# A nanobody against the helical face of ribonuclease 3

The surface of bacterial ribonuclease 3 covered by this nanobody consisted mostly of helices, rich in leucine, isoleucine and tyrosine, with arginines in the neighbouring loops. Nothing was measured experimentally: the structures and binding effects were all computational predictions.

Target sequence: MPGKNRALLHMLSQLRIKMGDIEHISIALTHPSYYVDDRVKARLNQRLEFLGDAVIDLTISEYLFRHYPEADEGTLTILKSNIVSKTKLARCGRKIGLEGTIRVGKSVRSKGGINDRIIAQIFESLTGAIFLSYGLGKASDYVLYSLKDEIAQVRNKCLAELEPRGTLQMLVERKYGEKPKYITVKTDDNMFISEVFVADRCMGKARGNSKKEAEKLAAKGALTKLSYEGL

Starting nanobody: ELQLVESGGGLVQAGGSLTVSCAASGFTSIPFNVGWSRQAPGKERELVAAILFGVIKLYADTVKGRFTISRDNAKNTLYLQMNSLKPEDTAMYYCAKLDLPPGELYDYWGQGTQVTVSG

A model of the two together, with the target as the first chain:
């Protein structure tokens, strides 16, 4: 409909969306299996995935660099792997509603439909299309917003590993309205044993070569036990 | 089936604030691509805000910095917070599903909700 196309173009220009950008986005949301006889569009989807993977990697690497200035490269690599794994990207894609917009071909539909691999691939290809259409800033915002829960989980995990006593105090005060209590004794071999109590229950016990280390390790154990108990 | 019901319009003085909302029925969640359009008397309908791909918020230049689009999936509701309102913002406001691939930018709209900004 010519009149509808003019109205569409006018509304896109108000949002700074060009028709070429819509084509890239459409191709990004369409798995290569859909294009039985159009290898050009199937290849463009895969090229967008390649580009999007780089944008995701850069965005998360920059985020971790800035927010963990005392972490070494090995630690940053571990943190990144816990944010951007294929499983995490697929879970993220489901949460933002991406799965319902993905087009797949008959071969995928006959094999039980859209799986995690496809969702992760389309999350990457869409990121590539957003980058081409709106630049790095918008693509980075999309990545960070979409993966915010995965980023937060990594922050909480790193805090627990680096500052277990402070983390335990925060959780125990929020849940029970009181502070954890430590009983630490020096042993005959110049080691220390610490027990930490939460709501009058011993939740962690550890040995260390200093009072501080023993209490740190006891708190780490308590955090693990509280995680399993959902307390 | 799919129905979009706008509400929250009214009369407000220039510089004031107003939030309009759009409740959706007939589907399980707010669409992946969704937005707010408006139509003033004698003018064409224009899209003023959108949420694209579930998360990207876009605004027309005429409302950027003053309007905020948001969604609450638990309440199945889309919102448009309008601050620093101007007389030229006077229009009927509509929510719509945006059908970016393929075709029309918007598929559905209800009766709309009137926003009138007096000087």
């Amino acid at each position: 409909m010519p009149g509808k196309n003019r109205a569409l173009l006018h509304m896109l220009s108000q949002l700074r969306i060009k028709m070429g950008d819509i084509e890239h986005i459409s191709i990004a949301l369409t798995h290569p299996s859909y294009y039985v006889d159009d290898r050009v569009k199937a290849r463009l989807n895969q090229r967008l995935e390649f580009l999007g993977d780089a944008v995701i990697d850069l965005t998360i690497s920059e985020y971790l660099f800035r927010h963990y200035p005392e972490a070494d490269e090995g630690t940053l690599t571990i943190l990144k792997s816990n944010i951007v794994s294929k499983t995490k990207l697929a879970r993220c894609g489901r949460k933002i509603g991406l799965e319902g917009t993905i087009r797949v071909g008959k071969s995928v539909r006959s094999k039980g439909g859209i799986n995690d691999r496809i969702i992760a691939q389309i999350f990457e290809s869409l990121t590539g299309a957003i980058f081409l259409s709106y630049g790095l800033g918008k693509a980075s915002d999309y990545v960070l917003y979409s993966l915010k829960d995965e980023i937060a989980q990594v922050r909480n995990k790193c805090l627990a590993e680096l500052e277990p006593r402070g983390t335990l105090q925060m959780l125990v005060e929020r849940k029970y309205g009181e502070k954890p209590k430590y009983i630490t004794v020096k042993t005959d071999d110049n080691m220390f044993i610490s027990e930490v109590f939460v709501a009058d229950r011993c939740m962690g016990k550890a040995r260390g070569n200093s009072k501080k280390e023993a209490e740190k390790l006891a708190a780490k154990g308590a955090l693990t036990k509280l995680s399993y108990e959902g307390l | 089936e799919l129905q979009l019901v706008e509400s929250g319009g009214g009369l407000v003085q220039a510089g004031g604030s107003l939030t309009v909302s759009c409740a959706a029925s007939g589907f399980t969640s707010i669409p992946f691509n969704v937005g707010w359009s408006r139509q003033a008397p004698g003018k064409e309908r224009e899209l003023v805000a959108a949420i694209l791909f579930g998360v990207i918020k876009l605004y027309a230049d005429t409302v950027k910095g003053r309007f905020t689009i948001s969604r609450d999936n638990a309440k199945n509701t889309l919102y448009l917070q309008m601050n620093s309102l101007k007389p030229e913002d006077t229009a009927m406001y509509y929510c719509a599903k945006l059908d970016l691939p393929p075709g029309e930018l918007y598929d559905y709209w209800g009766q709309g909700t009137q926003v009138t900004v007096s000087g």

Residues are numbered sequentially along each chain, not by an antibody scheme, and CDR1 to CDR3 are the nanobody's variable loops. Each step made two replacements in the baseline, the best design up to that point.

## CDR2 and the hydrophobic patch

Step 1 combined V55R with Y106F. In CDR2, V55 had rested against target I96, Y142 and Y145, while Y106 in CDR3 had no lasting partner. Following these replacements, the complex showed greatly impaired predicted binding. No reliable pose emerged, perhaps because a long, charged arginine was ill suited to valine's hydrophobic site.

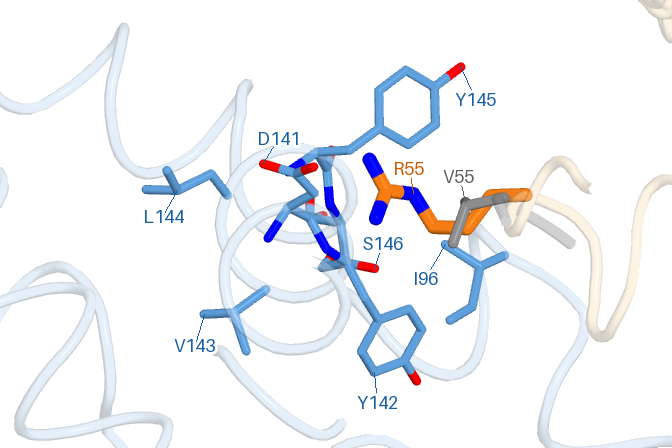
V55R overlaid on the earlier pose near target I96, Y142 and Y145, with the old side chain gray, the new one orange and target residues blue. These views use one predicted model apiece and draw its polar contacts as dashes; a bond that most other predictions lack is treated as absent in the text.

Step 2 introduced L52D and G54D into CDR2, where L52 had grazed target I17 and Y134, and G54 had grazed target I96. The variant was predicted to bind far less avidly than the baseline. It could not be placed with confidence, and the cost of stripping water from two carboxylates beside a hydrophobic patch was a plausible cause.

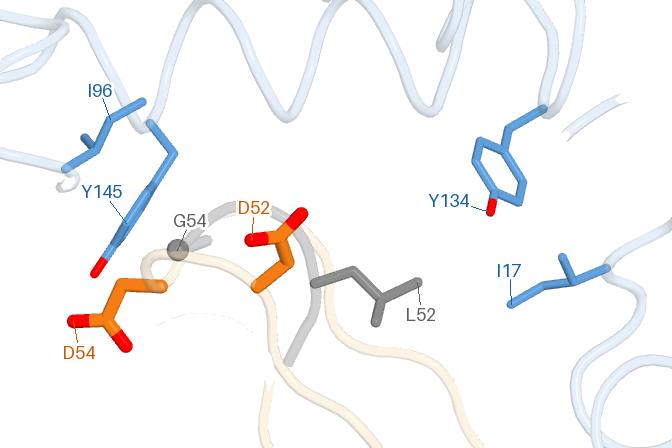
L52D and G54D overlaid on the earlier pose, with target I17, I96, Y134 and Y145.

Step 3 paired V55A, at the site formed by target I96, Y142 and Y145, with L58I, whose leucine had lain against target L15 and I17. The modelled interaction suffered, and the pose became uncertain. Alanine may have left a gap, or isoleucine's branching near the backbone may have fitted poorly.

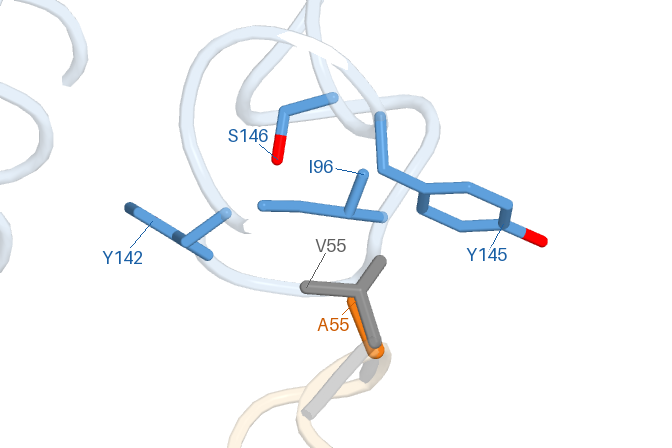
V55A overlaid on the earlier pose, with target I96, Y142 and Y145.

Step 4 changed the same valine through V55T and added I56M, where isoleucine had touched target I130 and Y142. Afterwards, the complex showed much poorer computed binding, with no dependable pose. Threonine has nearly valine's shape but carries a hydroxyl, and methionine is more flexible than isoleucine, so either could have loosened the packing.

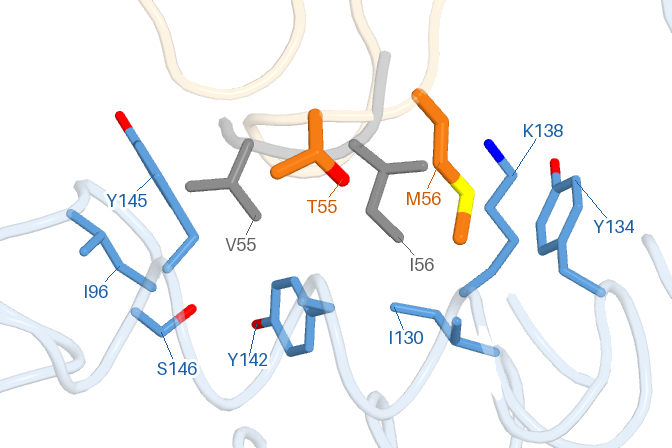
V55T and I56M, with target I96, I130, Y142 and Y145.

Step 5 made I56Y, again facing target I130 and Y142, and Y59E, at a CDR2 residue that had only brushed target L15. This variant was expected to bind far more weakly than the baseline. Its placement was unresolved, although crowding by the new ring or an unpaired charge might have been responsible.

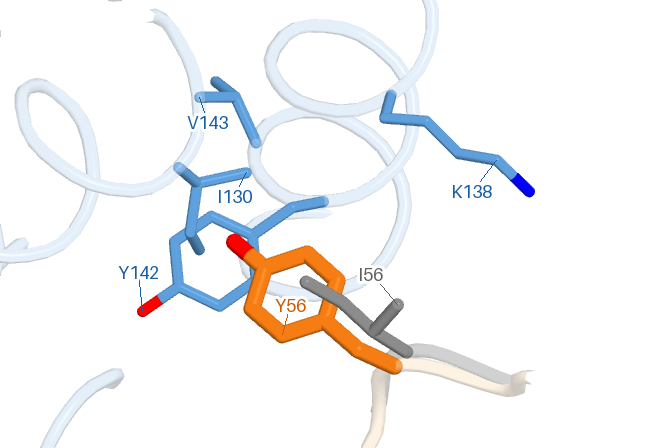
I56Y overlaid on the earlier pose, with target I130, K138 and Y142.

## The aromatic contacts and the flanks of CDR3

Step 6 brought F32R and F53D. F32 in CDR1 had covered target I96, G97, L98 and T101, and F53 in CDR2 had nestled against target I25, L126 and I130. The predicted interaction suffered severely. No trustworthy pose remained, probably because charged groups were poor substitutes for rings in such nonpolar surroundings.

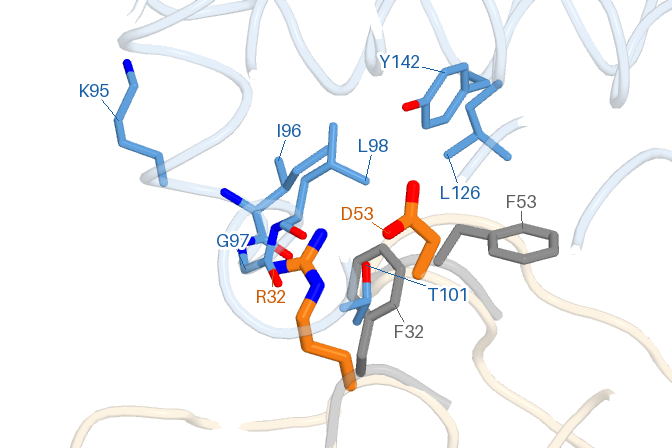
F32R and F53D overlaid on the earlier pose, with target I96, L98, T101 and L126.

Step 7 placed L105Y and Y106M in CDR3, where L105 had skimmed target L8 and Y106 had lacked a steady contact. Following the replacements, predicted binding was essentially unchanged, and the starting design remained the baseline. Y105 reached target K4 and M106 met target M11, suggesting that extra contacts need not bring a net gain.

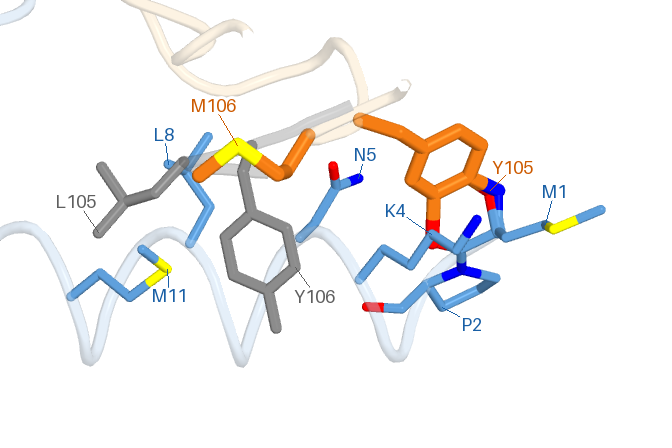
L105Y and Y106M near target K4, L8 and M11, with the old binder overlaid on the new pose.

Step 8 joined F53Y, facing target I25, L126 and I130, to L58R, facing target L15 and I17. The variant was predicted to bind much less avidly than the baseline. The model gave no firm pose. Both replacements brought polar groups to hydrocarbon partners, so a buried hydroxyl or the bulky, charged arginine could have been costly.

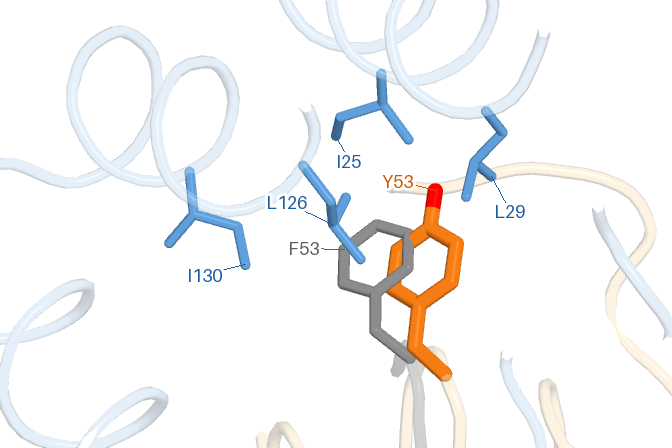
F53Y overlaid on the earlier pose, with target I25, L29, L126 and I130.

Step 9 tested F32L and P101Y. F32 had spanned target I96, G97, L98 and T101, while P101 in CDR3 had leaned on target S26. The computed interaction was largely unaffected, and the pair was not kept. L32 retained only target T101, whereas Y101 met target L29 and R103 and hydrogen-bonded to the target backbone at T101. Binder L105 also gained packing and a backbone hydrogen bond with target N5. Gains and losses may have cancelled.

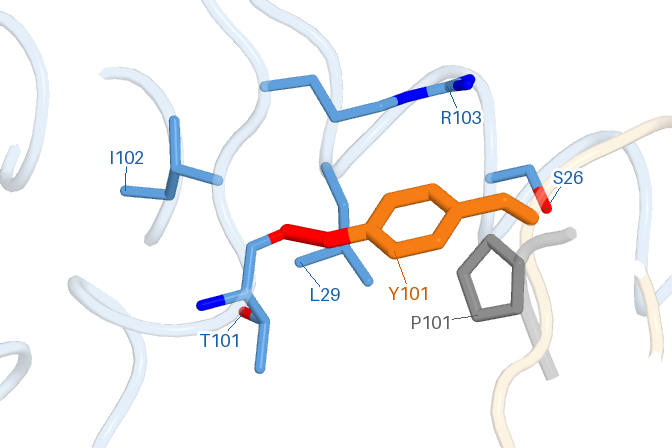
P101Y, with target S26, L29, T101 and R103.

## CDR2 and CDR3 across the helices

Step 10 combined G54H with P101A, replacing the glycine that had grazed target I96 and the proline beside target S26. With these replacements, the complex showed greatly improved predicted binding, and the variant became the baseline. The pose shifted. H54 lay against target I96 and Y145 and hydrogen-bonded to the I96 backbone, while A101 lightly touched target S26, L29 and T101. Histidine's ability to pack and donate a hydrogen bond plausibly helped, although removing proline may also have let CDR3 settle.

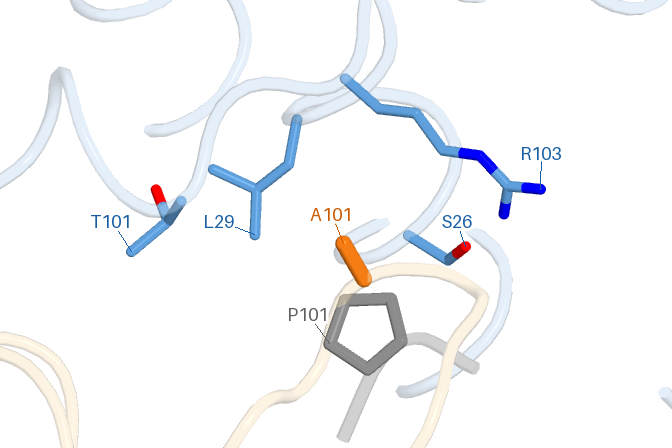
P101A, with target S26, L29, T101 and R103.

Step 11 made L58N, against target L15 and I17, and Y106F, at a position still without a steady partner. The variant was expected to bind more avidly than the baseline and was carried forward. N58 kept the same neighbours and F106 remained unengaged, so the contacts did not explain the gain.

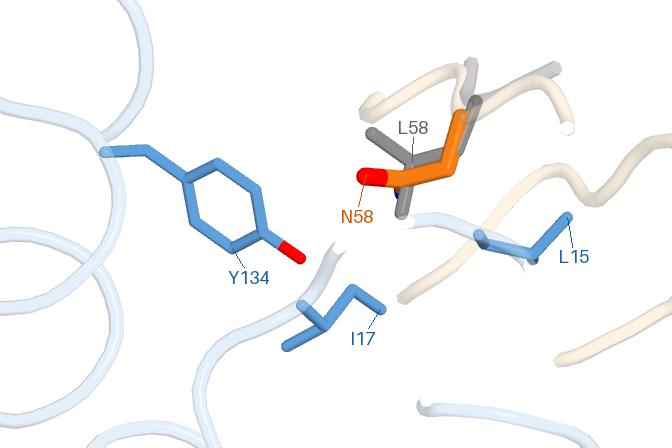
L58N, with target L15, I17 and Y134.

Step 12 introduced H54I and L100E. H54 had engaged target I96 and Y145, and L100 in CDR3 had rested on target L12 and I25. The modelled interaction suffered heavily, leaving no convincing pose. Isoleucine's side chain could not reproduce histidine's hydrogen bond, and glutamate brought charge to a nonpolar site; either might have accounted for the loss.

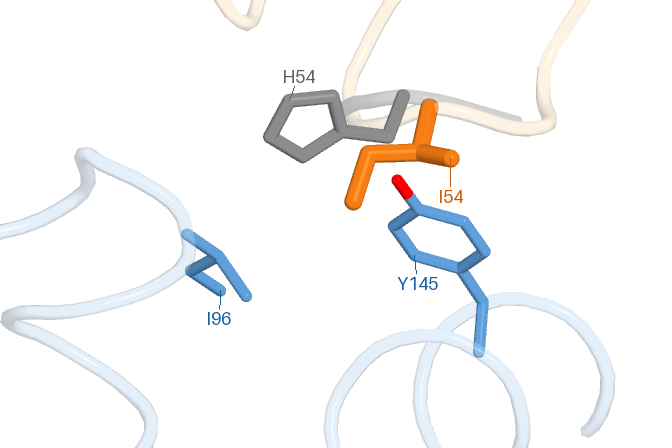
H54I overlaid on the earlier pose, with target I96 and Y145.

Step 13 paired L100N, at the same contact with target L12 and I25, with F106Y, a reversion at the unengaged position. The resulting complex showed sharply impaired predicted binding and could not be modelled confidently. Because Y106 had been tolerated in earlier baselines, losing the hydrophobic leucine was the likelier cause.

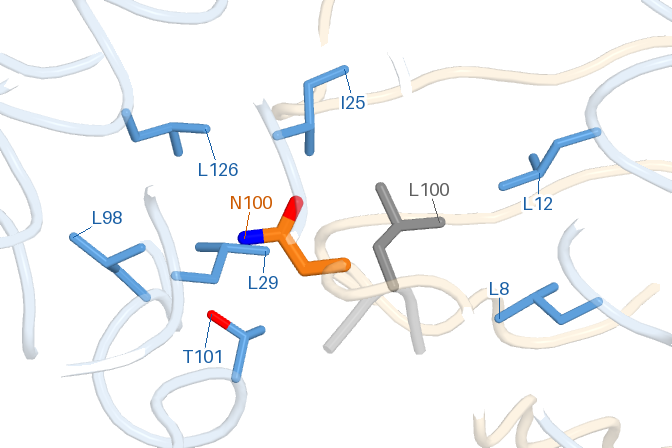
L100N overlaid on the earlier pose, with target L8, L12, I25 and L29.

## CDR1, CDR3 and the target's N-terminal helix

Step 14 combined F32L with G103L. In this baseline, F32 had contacted target I96, L98, T101, L126 and Y142, while G103 in CDR3 had scarcely reached target N5 and R103. The variant was predicted to bind more tightly than the baseline and took its place.

L32 kept target I96 and T101, and L103 settled against target L8, L9 and L12. Binder H54 gained a hydrogen bond to target Y145, V55 reached target D141, and L100 formed a backbone hydrogen bond with target S26. Binder P102 lost its packing with target S26 and its backbone hydrogen bond with target R103. Covering the helix's leucines seemed the likeliest benefit, though neither replacement was tested alone.

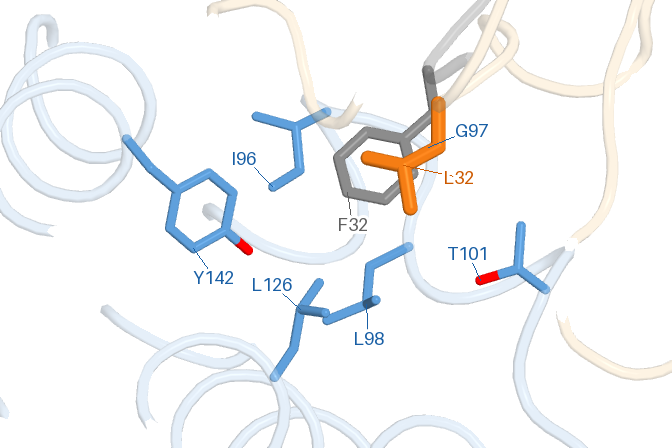
F32L, with target I96, L98, T101, L126 and Y142.

Step 15 put L98W and P102D into CDR3, where binder L98 had touched target L8 and P102 had touched target R103. The predicted interaction suffered greatly. Yet W98 contacted target L8 and L12, D102 formed a salt bridge with target R103, and binder A101 gained a backbone hydrogen bond to that arginine. The bond between binder L100 and target S26 disappeared. The contacts alone hardly explained so large a loss, but a bulky ring or the removal of proline may have disturbed the loop.

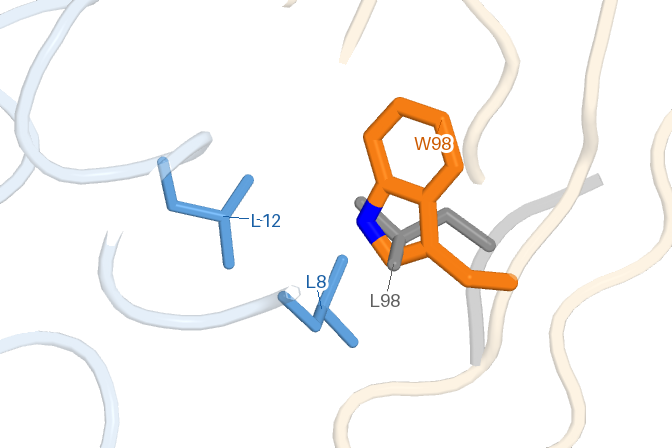
Binder L98W, with target L8 and L12.

Step 16 made N33A in CDR1, where asparagine had no persistent partner, and E104L in CDR3, where glutamate had brushed target L8. Following these replacements, the complex showed impaired computed binding. Neither new side chain engaged the target steadily. Binder L32 traded target I96 for target L98, and binder W109 met target M11, but the hydrogen bonds from H54 to target Y145 and from L100 to target S26 were lost. The effect was probably indirect, through loop shape.

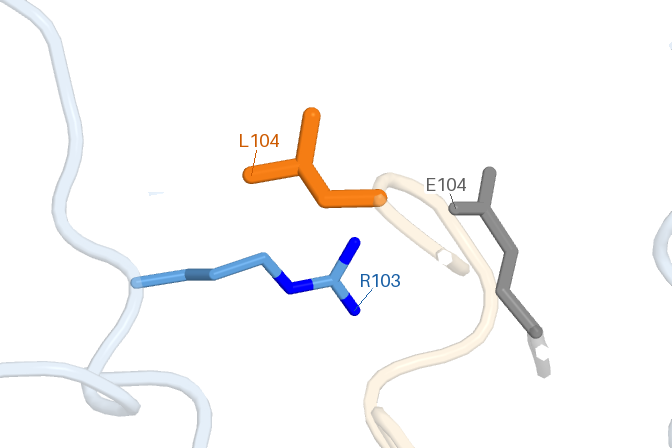
E104L and target R103, with the old binder overlaid on the new pose.

## The interface as a whole

The best design came from step 14 and carried F32L, G54H, L58N, P101A, G103L and Y106F. It was predicted to bind far better than the starting nanobody, with a confidently modelled interface.

Final nanobody: ELQLVESGGGLVQAGGSLTVSCAASGFTSIPLNVGWSRQAPGKERELVAAILFHVIKNYADTVKGRFTISRDNAKNTLYLQMNSLKPEDTAMYYCAKLDLAPLELFDYWGQGTQVTVSG

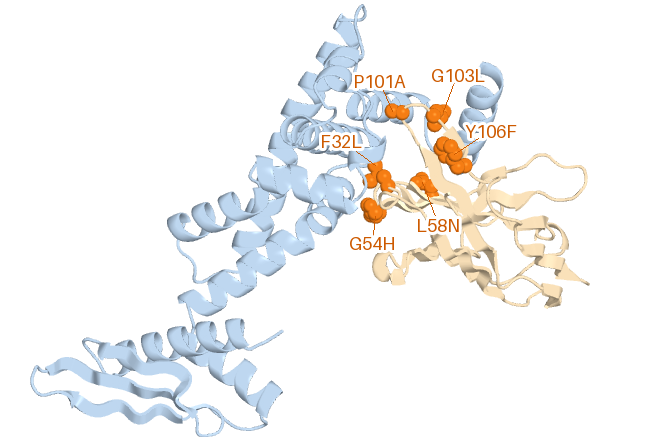
The final complex, with the target pale blue, the binder pale orange and side chains that differ from the start shown as orange spheres.

The predictions favored a hydrophobic CDR2 with well-placed, neutral hydrogen-bonding groups. Aromatic F53 covered target I25, L126, I130 and Y142, while compact, branched V55 and I56 met the target's tyrosines. H54 bonded to target I96 and Y145, and in the final model N58 bonded to the backbone of target L15. In the framework, L47 lay against target M11 and L15, and D61 paired with target R16.

Elsewhere, the predictions favored aliphatic side chains: leucine at binder position 32 beside target I96 and T101, a small alanine at 101, and leucines at 98, 100 and 103 over the patch formed by target L8, L9, L12 and I25.

Because replacements came in pairs, the cautions about single positions were inferences. The predictions favored avoiding charge at binder positions 32 and 52 to 55, polar side chains at 100, and larger rings at 56 and 98. They also favored keeping binder P102, even when its replacement offered a salt bridge.